Reading a nanobody interface, variant by variant

The target is a DUF6894 domain-containing protein from Methylobacterium, and the binder is a 120-residue nanobody. All structures and outcomes here are computed predictions, untested by experiment.

Target sequence: MTRFFFDVCSENERISDLEGSFCGNVGLAYREARQMISQMLSAPNETGFDWTAWWVEVMYPDRTTVFRVPFTMASAAG

Starting design: EVQLVESGGGLVQPGGSLTLSCAASGSISEFVLMAWYRQAPGKKRELVAEIKRSGSTKYMDSVKGRFTISRDNAKNSVYLQMNSLRAEDTAVYYCAAGVVTRRTGFDEHWGQGTLVTVSS

The two are predicted to dock like this:
């Protein structure tokens, strides 16, 4: 069981996850990141906000990156 | 909880200018998108201008060169400078914002609107 941090990022933007979430392993953290993206893509988007160049950056407690999940990849892998 | 309050609407003659303001109750540095929409009576609401957190802007064709969207993070405000106003610009103008958080995902917030009337 490890605490992972799930920042929502683009090239010039970072929305930091200050709380983090406990996941049993990296695979479960990956599933959590995909669920986050799925939820964000399903939300009402009347303004037409474009997620194309965005990703979720999953990190360890020391803020080193474990992996990134692009919004476009999570959408395609469905 | 985010609240958006528009101001600056009013009656103006054709060719005149107005500045609309949108004040946020929270920090706008967290907004990934802010935009102005308008709705004339009996018509669909339409995008007028948008500004992304990056500073990138987009405008509807009919307002390009006349309207300018801007943001001031220190004042938690977004502005729409409207110049060379025309009768067809008459509408209720709405401020909108997109917020991304880890807990709530993508949320949109809308103001209550401010009326702009362009009439001689």
């Amino acid at each position: 069981m490890t605490r992972f941090f799930f920042d929502v990022c683009s090239e010039n933007e970072r929305i930091s996850d200050l709380e983090g979430s406990f996941c049993g392993n990296v695979g479960l953290a990956y599933r959590e990141a995909r669920q986050m993206i799925s939820q964000m893509l399903s939300a009402p988007n009347e303004t037409g906000f474009d997620w194309t160049a965005w990703w979720v950056e999953v990190m360890y407690p020391d803020r080193t990156t474990v992996f990134r999940v692009p919004f476009t990849m999570a959408s395609a892998a469905g | 909880e985010v609240q958006l309050v528009e101001s600056g609407g009013g009656l103006v003659q054709p060719g005149g200018s107005l500045t609309l303001s949108c004040a946020a109750s929270g920090s706008i540095s967290e907004f990934v998108l802010m935009a102005w929409y308008r709705q004339a009576p009996g018509k669909k609401r339409e995008l007028v201008a948008e500004i992304k957190r990056s500073g990138s802007t987009k405008y509807m064709d009919s307002v390009k060169g006349r309207f300018t969207i801007s943001r001031d993070n220190a004042k938690n405000s977004v502005y729409l400078q409207m110049n060379s106003l025309r009768a067809e610009d008459t509408a209720v103008y709405y401020c909108a914002a997109g917020v991304v958080t880890r807990r709530t995902g993508f949320d949109e917030h809308w103001g209550q609107g401010t009326l702009v009337t362009v009439s001689s």

Numbering is sequential along each chain and follows no antibody scheme. The starting design leans on CDR3: V100 and F106 meet a hydrophobic patch around target W51, R102 forms salt bridges with target D17 and E32, and E108 lies along the target's N45–T47 loop. In CDR1, V32 and L33 touch target F49, while R53 in CDR2 pairs with target E13. Every change is to the binder, and each variant is built on the running best, replacing it only if it ranks higher.

Does the E108H variant lose predicted affinity for the target?

Prediction: Yes, affinity drops. Despite the like charge of target E46, binder E108 hydrogen-bonds to the backbone of that residue and of T47. The histidine variant cannot be placed reliably, perhaps because it lacks the carboxylate that accepts those bonds.

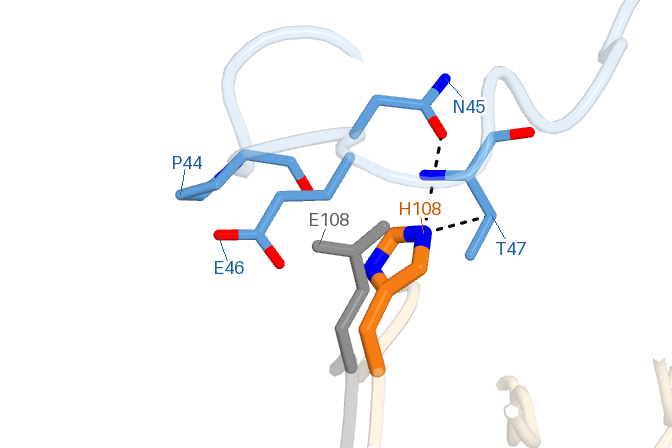
E108H, with the old side chain gray, the new one orange, and target P44, N45, E46 and T47 blue. In every panel, a dashed line is a polar contact in that particular model; some don't hold up in repeat predictions, and the text doesn't count them.

Compared with the running best, does R103H+T104N improve modelled binding?

Prediction: No, binding is on a par. Neither CDR3 position holds a steady contact before or after, so there seems little to gain or lose.

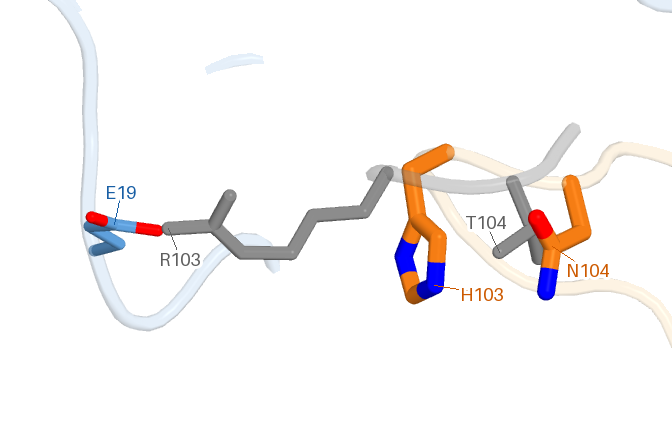
R103H+T104N, shown with target E19.

What is R103K expected to do to binding?

Prediction: Likely nothing. Lysine keeps the positive charge and, like the arginine, finds no lasting partner on the target.

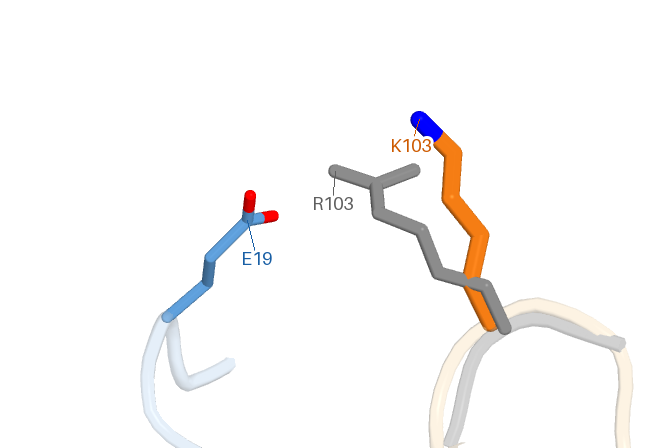
R103K, shown with target E19.

Claim: G105V+F106M and the running best are predicted to bind about equally. True or false?

Prediction: False; the variant binds worse. In CDR3, G105 grazes target M40, and F106 rests against target A43, N45, F49 and W51. The variant has no dependable pose. Losing the ring, stiffening the loop at the glycine, or both could be responsible.

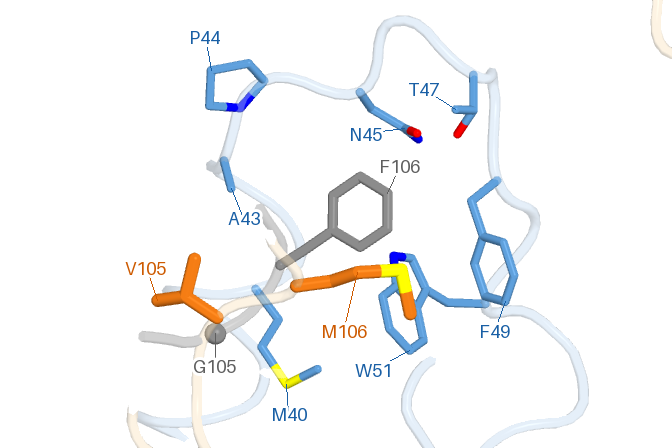
G105V+F106M, with target residues including M40, A43, F49 and W51.

With V32N+F106P, is the binder expected to become less sticky toward the target?

Prediction: Yes, less sticky. Binder V32, against target F49 and W54, turns polar, while proline removes the ring at 106 and constrains the CDR3 backbone. Either could disturb the packing around F49, but the new contacts are uncertain.

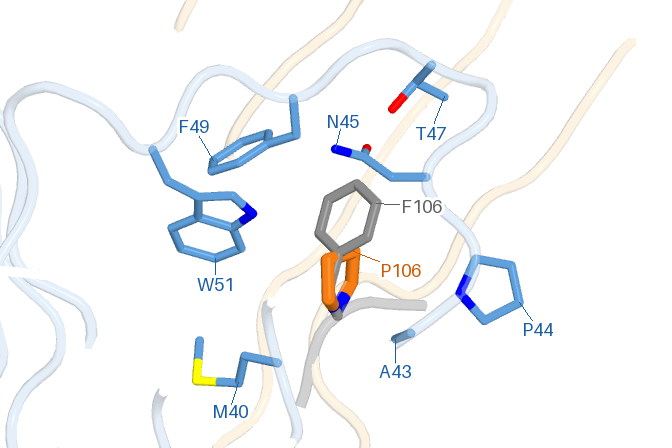
F106P, with target residues including A43, N45, F49 and W51.

Does R102L+R103Y lose computed affinity?

Prediction: No, it gains a great deal and becomes the running best. Binder R102 gives up its salt bridges and a hydrogen bond to target S21, and leucine settles against target V8, I15, D17 and M36. Beside it, Y103 hydrogen-bonds to E32 and leans on M36 in the target helix, where R103 had no steady contact. Elsewhere, binder V32 trades target W54 for E13. Covering nonpolar surface may be worth more here than pairing charges, though this variant cannot separate the two changes.

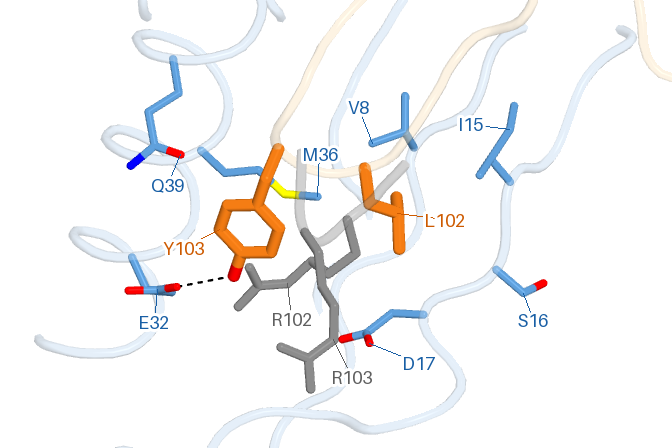
R102L+R103Y, with target residues including V8, I15, D17, E32 and M36.

Against the running best, does R53E+F106S improve predicted binding?

Prediction: No, binding declines sharply. R53E puts a negative charge where the binder had a salt bridge to target E13, and F106S swaps the ring lying on target T47 and F49 for a small polar group. No trustworthy pose emerges, and both changes are plausible causes.

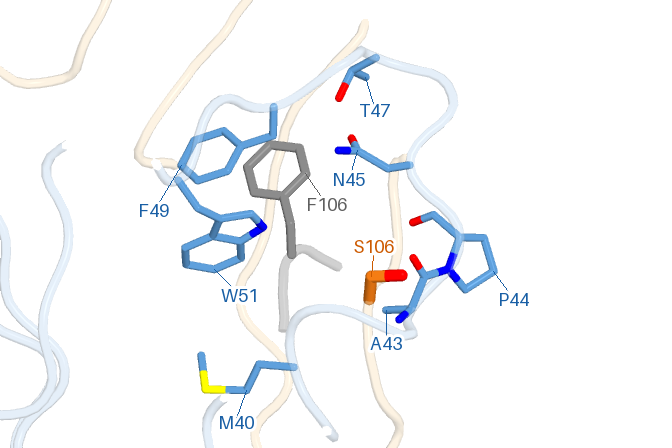
F106S laid onto the earlier design's pose, with target residues including T47, F49 and W51.

What is V100M+T104F expected to do to binding?

Prediction: Likely diminish it greatly. Binder V100 nestles among target I15, F49, W51 and W54, while T104 only skims target Q39, M40 and A43. Both replacements are larger, so crowding is possible, but the complex is too uncertain to show it.

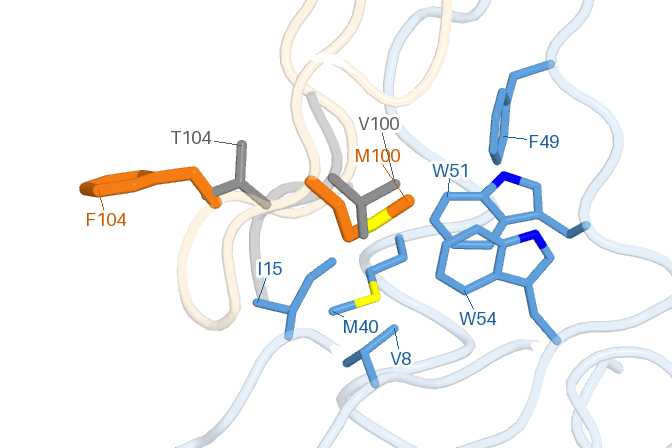
V100M+T104F, with target V8, I15, M40, F49, W51 and W54.

Claim: V32N+F106L matches the running best in modelled binding. True or false?

Prediction: False; the variant binds worse. Binder N32 gains a hydrogen bond to target E13 but loses valine's contact with F49. Binder L106 keeps target F49 but lets go of T47. The new bond apparently does not repay the lost packing.

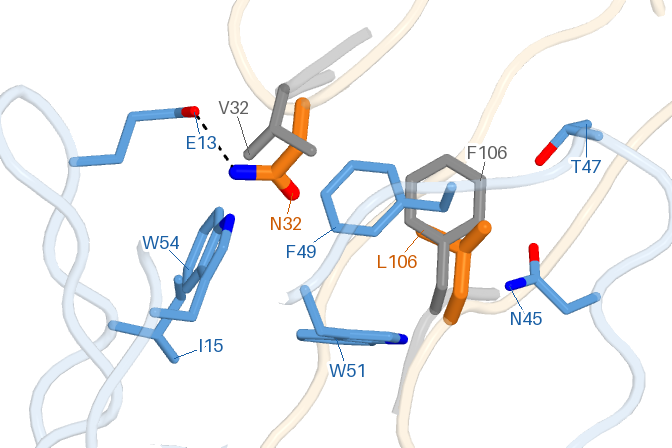
V32N+F106L, with target residues including E13, T47 and F49.

With T101V+F106L, is the binder predicted to become less sticky?

Prediction: No, it becomes stickier, and both changes carry forward. Binder V101 brushes target M40 just as threonine did, and L106 again keeps only target F49. Elsewhere, binder L33 picks up target T47 and binder V100 loses target F49. These contacts do not explain the gain. Since F106L appears in both this variant and the previous one, their difference points to V32N hurting, T101V helping, or both.

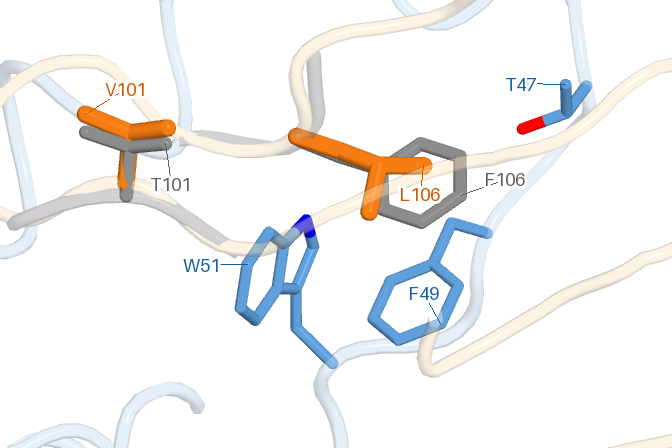
T101V+F106L, with target T47, F49 and W51.

Does Y103R lose predicted affinity?

Prediction: No, affinity is preserved, and the running best keeps tyrosine. Arginine also lies against target M36, replaces the hydrogen bond to E32 with a salt bridge, and adds a hydrogen bond to S21. Because restoring it costs little, the earlier gain from R102L+R103Y probably owes more to the leucine.

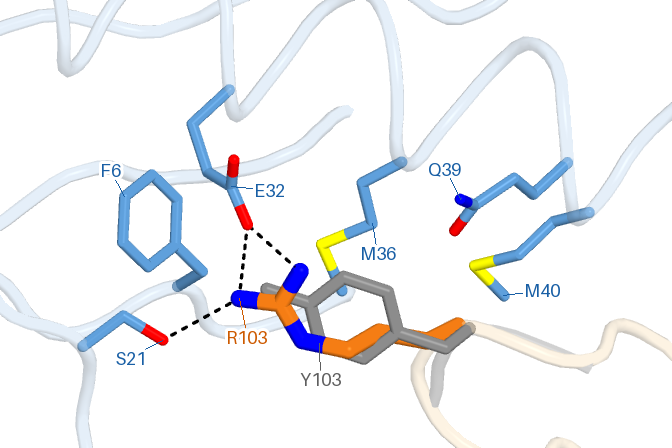
Y103R, with target residues including S21, E32 and M36.

Compared with the running best, does T104P+L106I improve computed binding?

Prediction: No, binding falls steeply. Binder T104 lightly touches target Q39, M40 and A43, and L106 sits on target F49, whereas the variant's placement is unresolved. Proline may distort CDR3, or isoleucine's different branching may fit poorly.

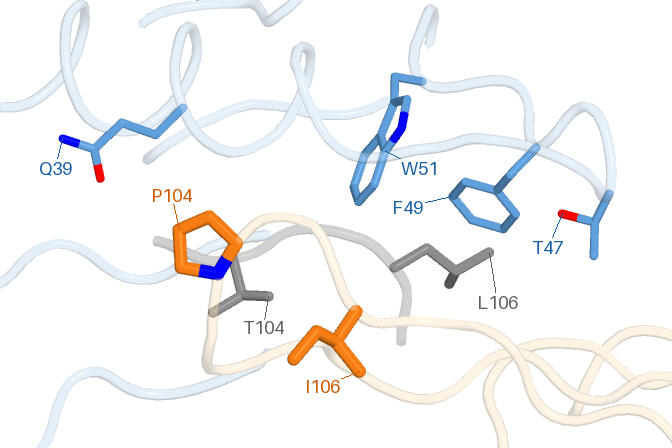
T104P+L106I laid onto the earlier design's pose, with target Q39, T47, F49 and W51.

What is G98V expected to do to binding?

Prediction: Likely enhance it, making this the running best. Glycine at this CDR3 position has no steady contact, while valine reaches target T47 and F49. Binder V100 regains target F49 and binder L106 adds target N45 and W51, although binder L33 loses target T47. The valine seems to fill a gap and help seat the loop.

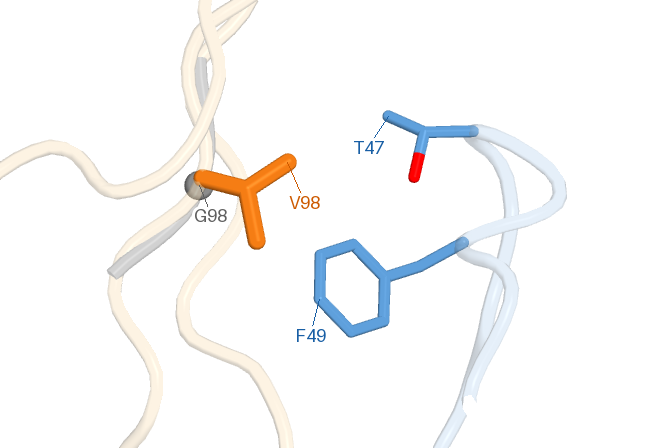
G98V, with target T47 and F49.

Claim: A96S and the running best are predicted to bind about equally. True or false?

Prediction: False; the variant binds worse. At the base of CDR3, alanine and serine both make only glancing contact with target T47, so the contacts leave the loss unexplained.

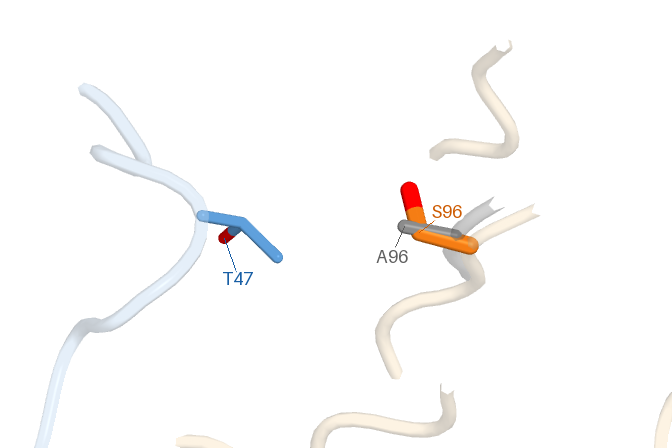
A96S, with target T47.

With V100Y, is the binder expected to become less sticky?

Prediction: Yes, much less sticky. Valine fits among target I15, F49, W51 and W54, while the tyrosine variant finds no convincing placement. The pocket probably lacks room for the ring, a reading that also fits V100M+T104F.

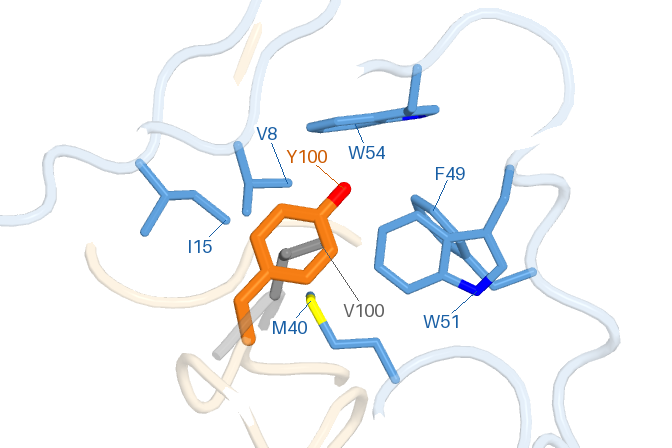
V100Y, with target V8, I15, M40, F49, W51 and W54.

Does Y103R+L106I lose modelled affinity?

Prediction: No, affinity holds, and the running best is unchanged. Binder R103 again engages target S21, E32 and M36, and I106 keeps leucine's contacts with target N45, F49 and W51. This casts suspicion on the proline in T104P+L106I, although that variant lacked V98.

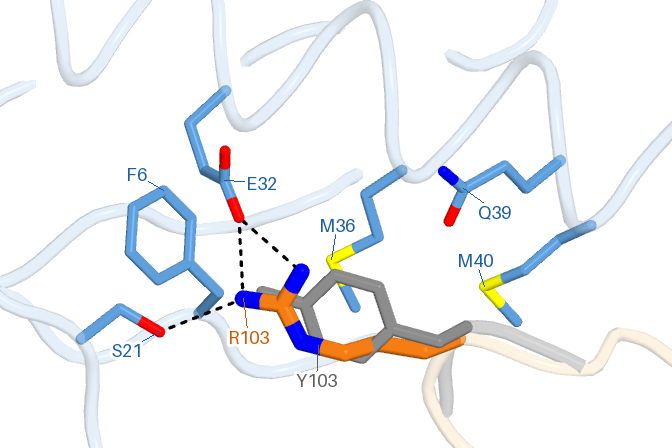
Y103R, with target F6, S21, E32, M36, Q39 and M40.

Against the running best, does V98E improve predicted binding?

Prediction: No, binding declines greatly. Glutamate still touches target T47 and F49 and even adds a hydrogen bond to T47, but binder framework residue W110 loses its hydrogen bond and packing with target E46. Tucking a negative charge beside an aromatic ring, near an acidic residue, probably costs more than the new bond returns.

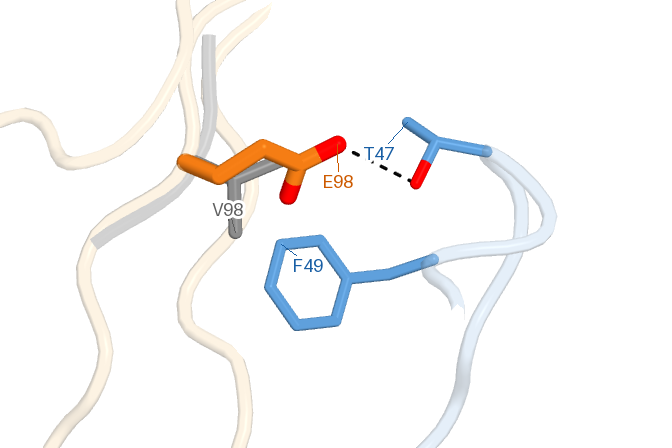
V98E, with target T47 and F49.

The overall best is G98V+T101V+R102L+R103Y+F106L. It is predicted to bind far better than the start, and its interface is modelled with confidence.

Final design: EVQLVESGGGLVQPGGSLTLSCAASGSISEFVLMAWYRQAPGKKRELVAEIKRSGSTKYMDSVKGRFTISRDNAKNSVYLQMNSLRAEDTAVYYCAAVVVVLYTGLDEHWGQGTLVTVSS

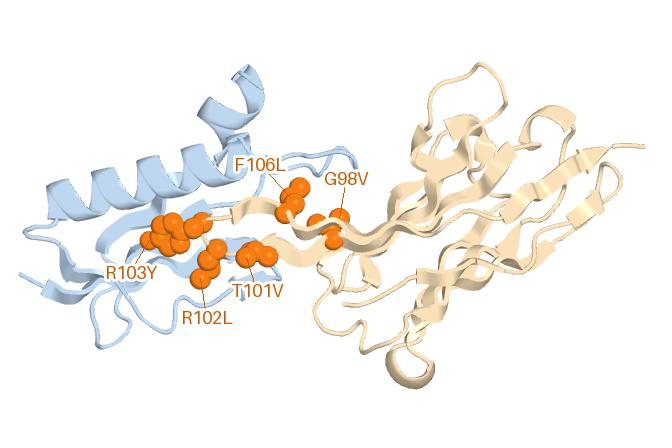
The final complex, with the target pale blue, the binder pale orange, and side chains that differ from the start as orange spheres.

The predictions favor a binder that covers the target's hydrophobic surface with modestly sized aliphatic side chains from CDR3: valine at 98 against target T47 and F49, valine at 100 in the aromatic pocket, leucine at 102 against target V8, I15 and M36, and leucine or isoleucine at 106 beside target F49 and W51. Binder V101 accompanies these, though its own contribution is never isolated. Around that core, the favored designs use tyrosine or arginine at 103 to reach target E32, and keep V32 on target F49, R53 paired with target E13, and E108 and W110 along target E46 and T47.

The predictions argue against negative charge at binder position 98, a bulky ring at 100, serine at 96 and histidine at 108. Proline at 104 or 106, serine at 106, asparagine at 32 and glutamate at 53 also look unfavorable, with less certainty because each appears only alongside another change.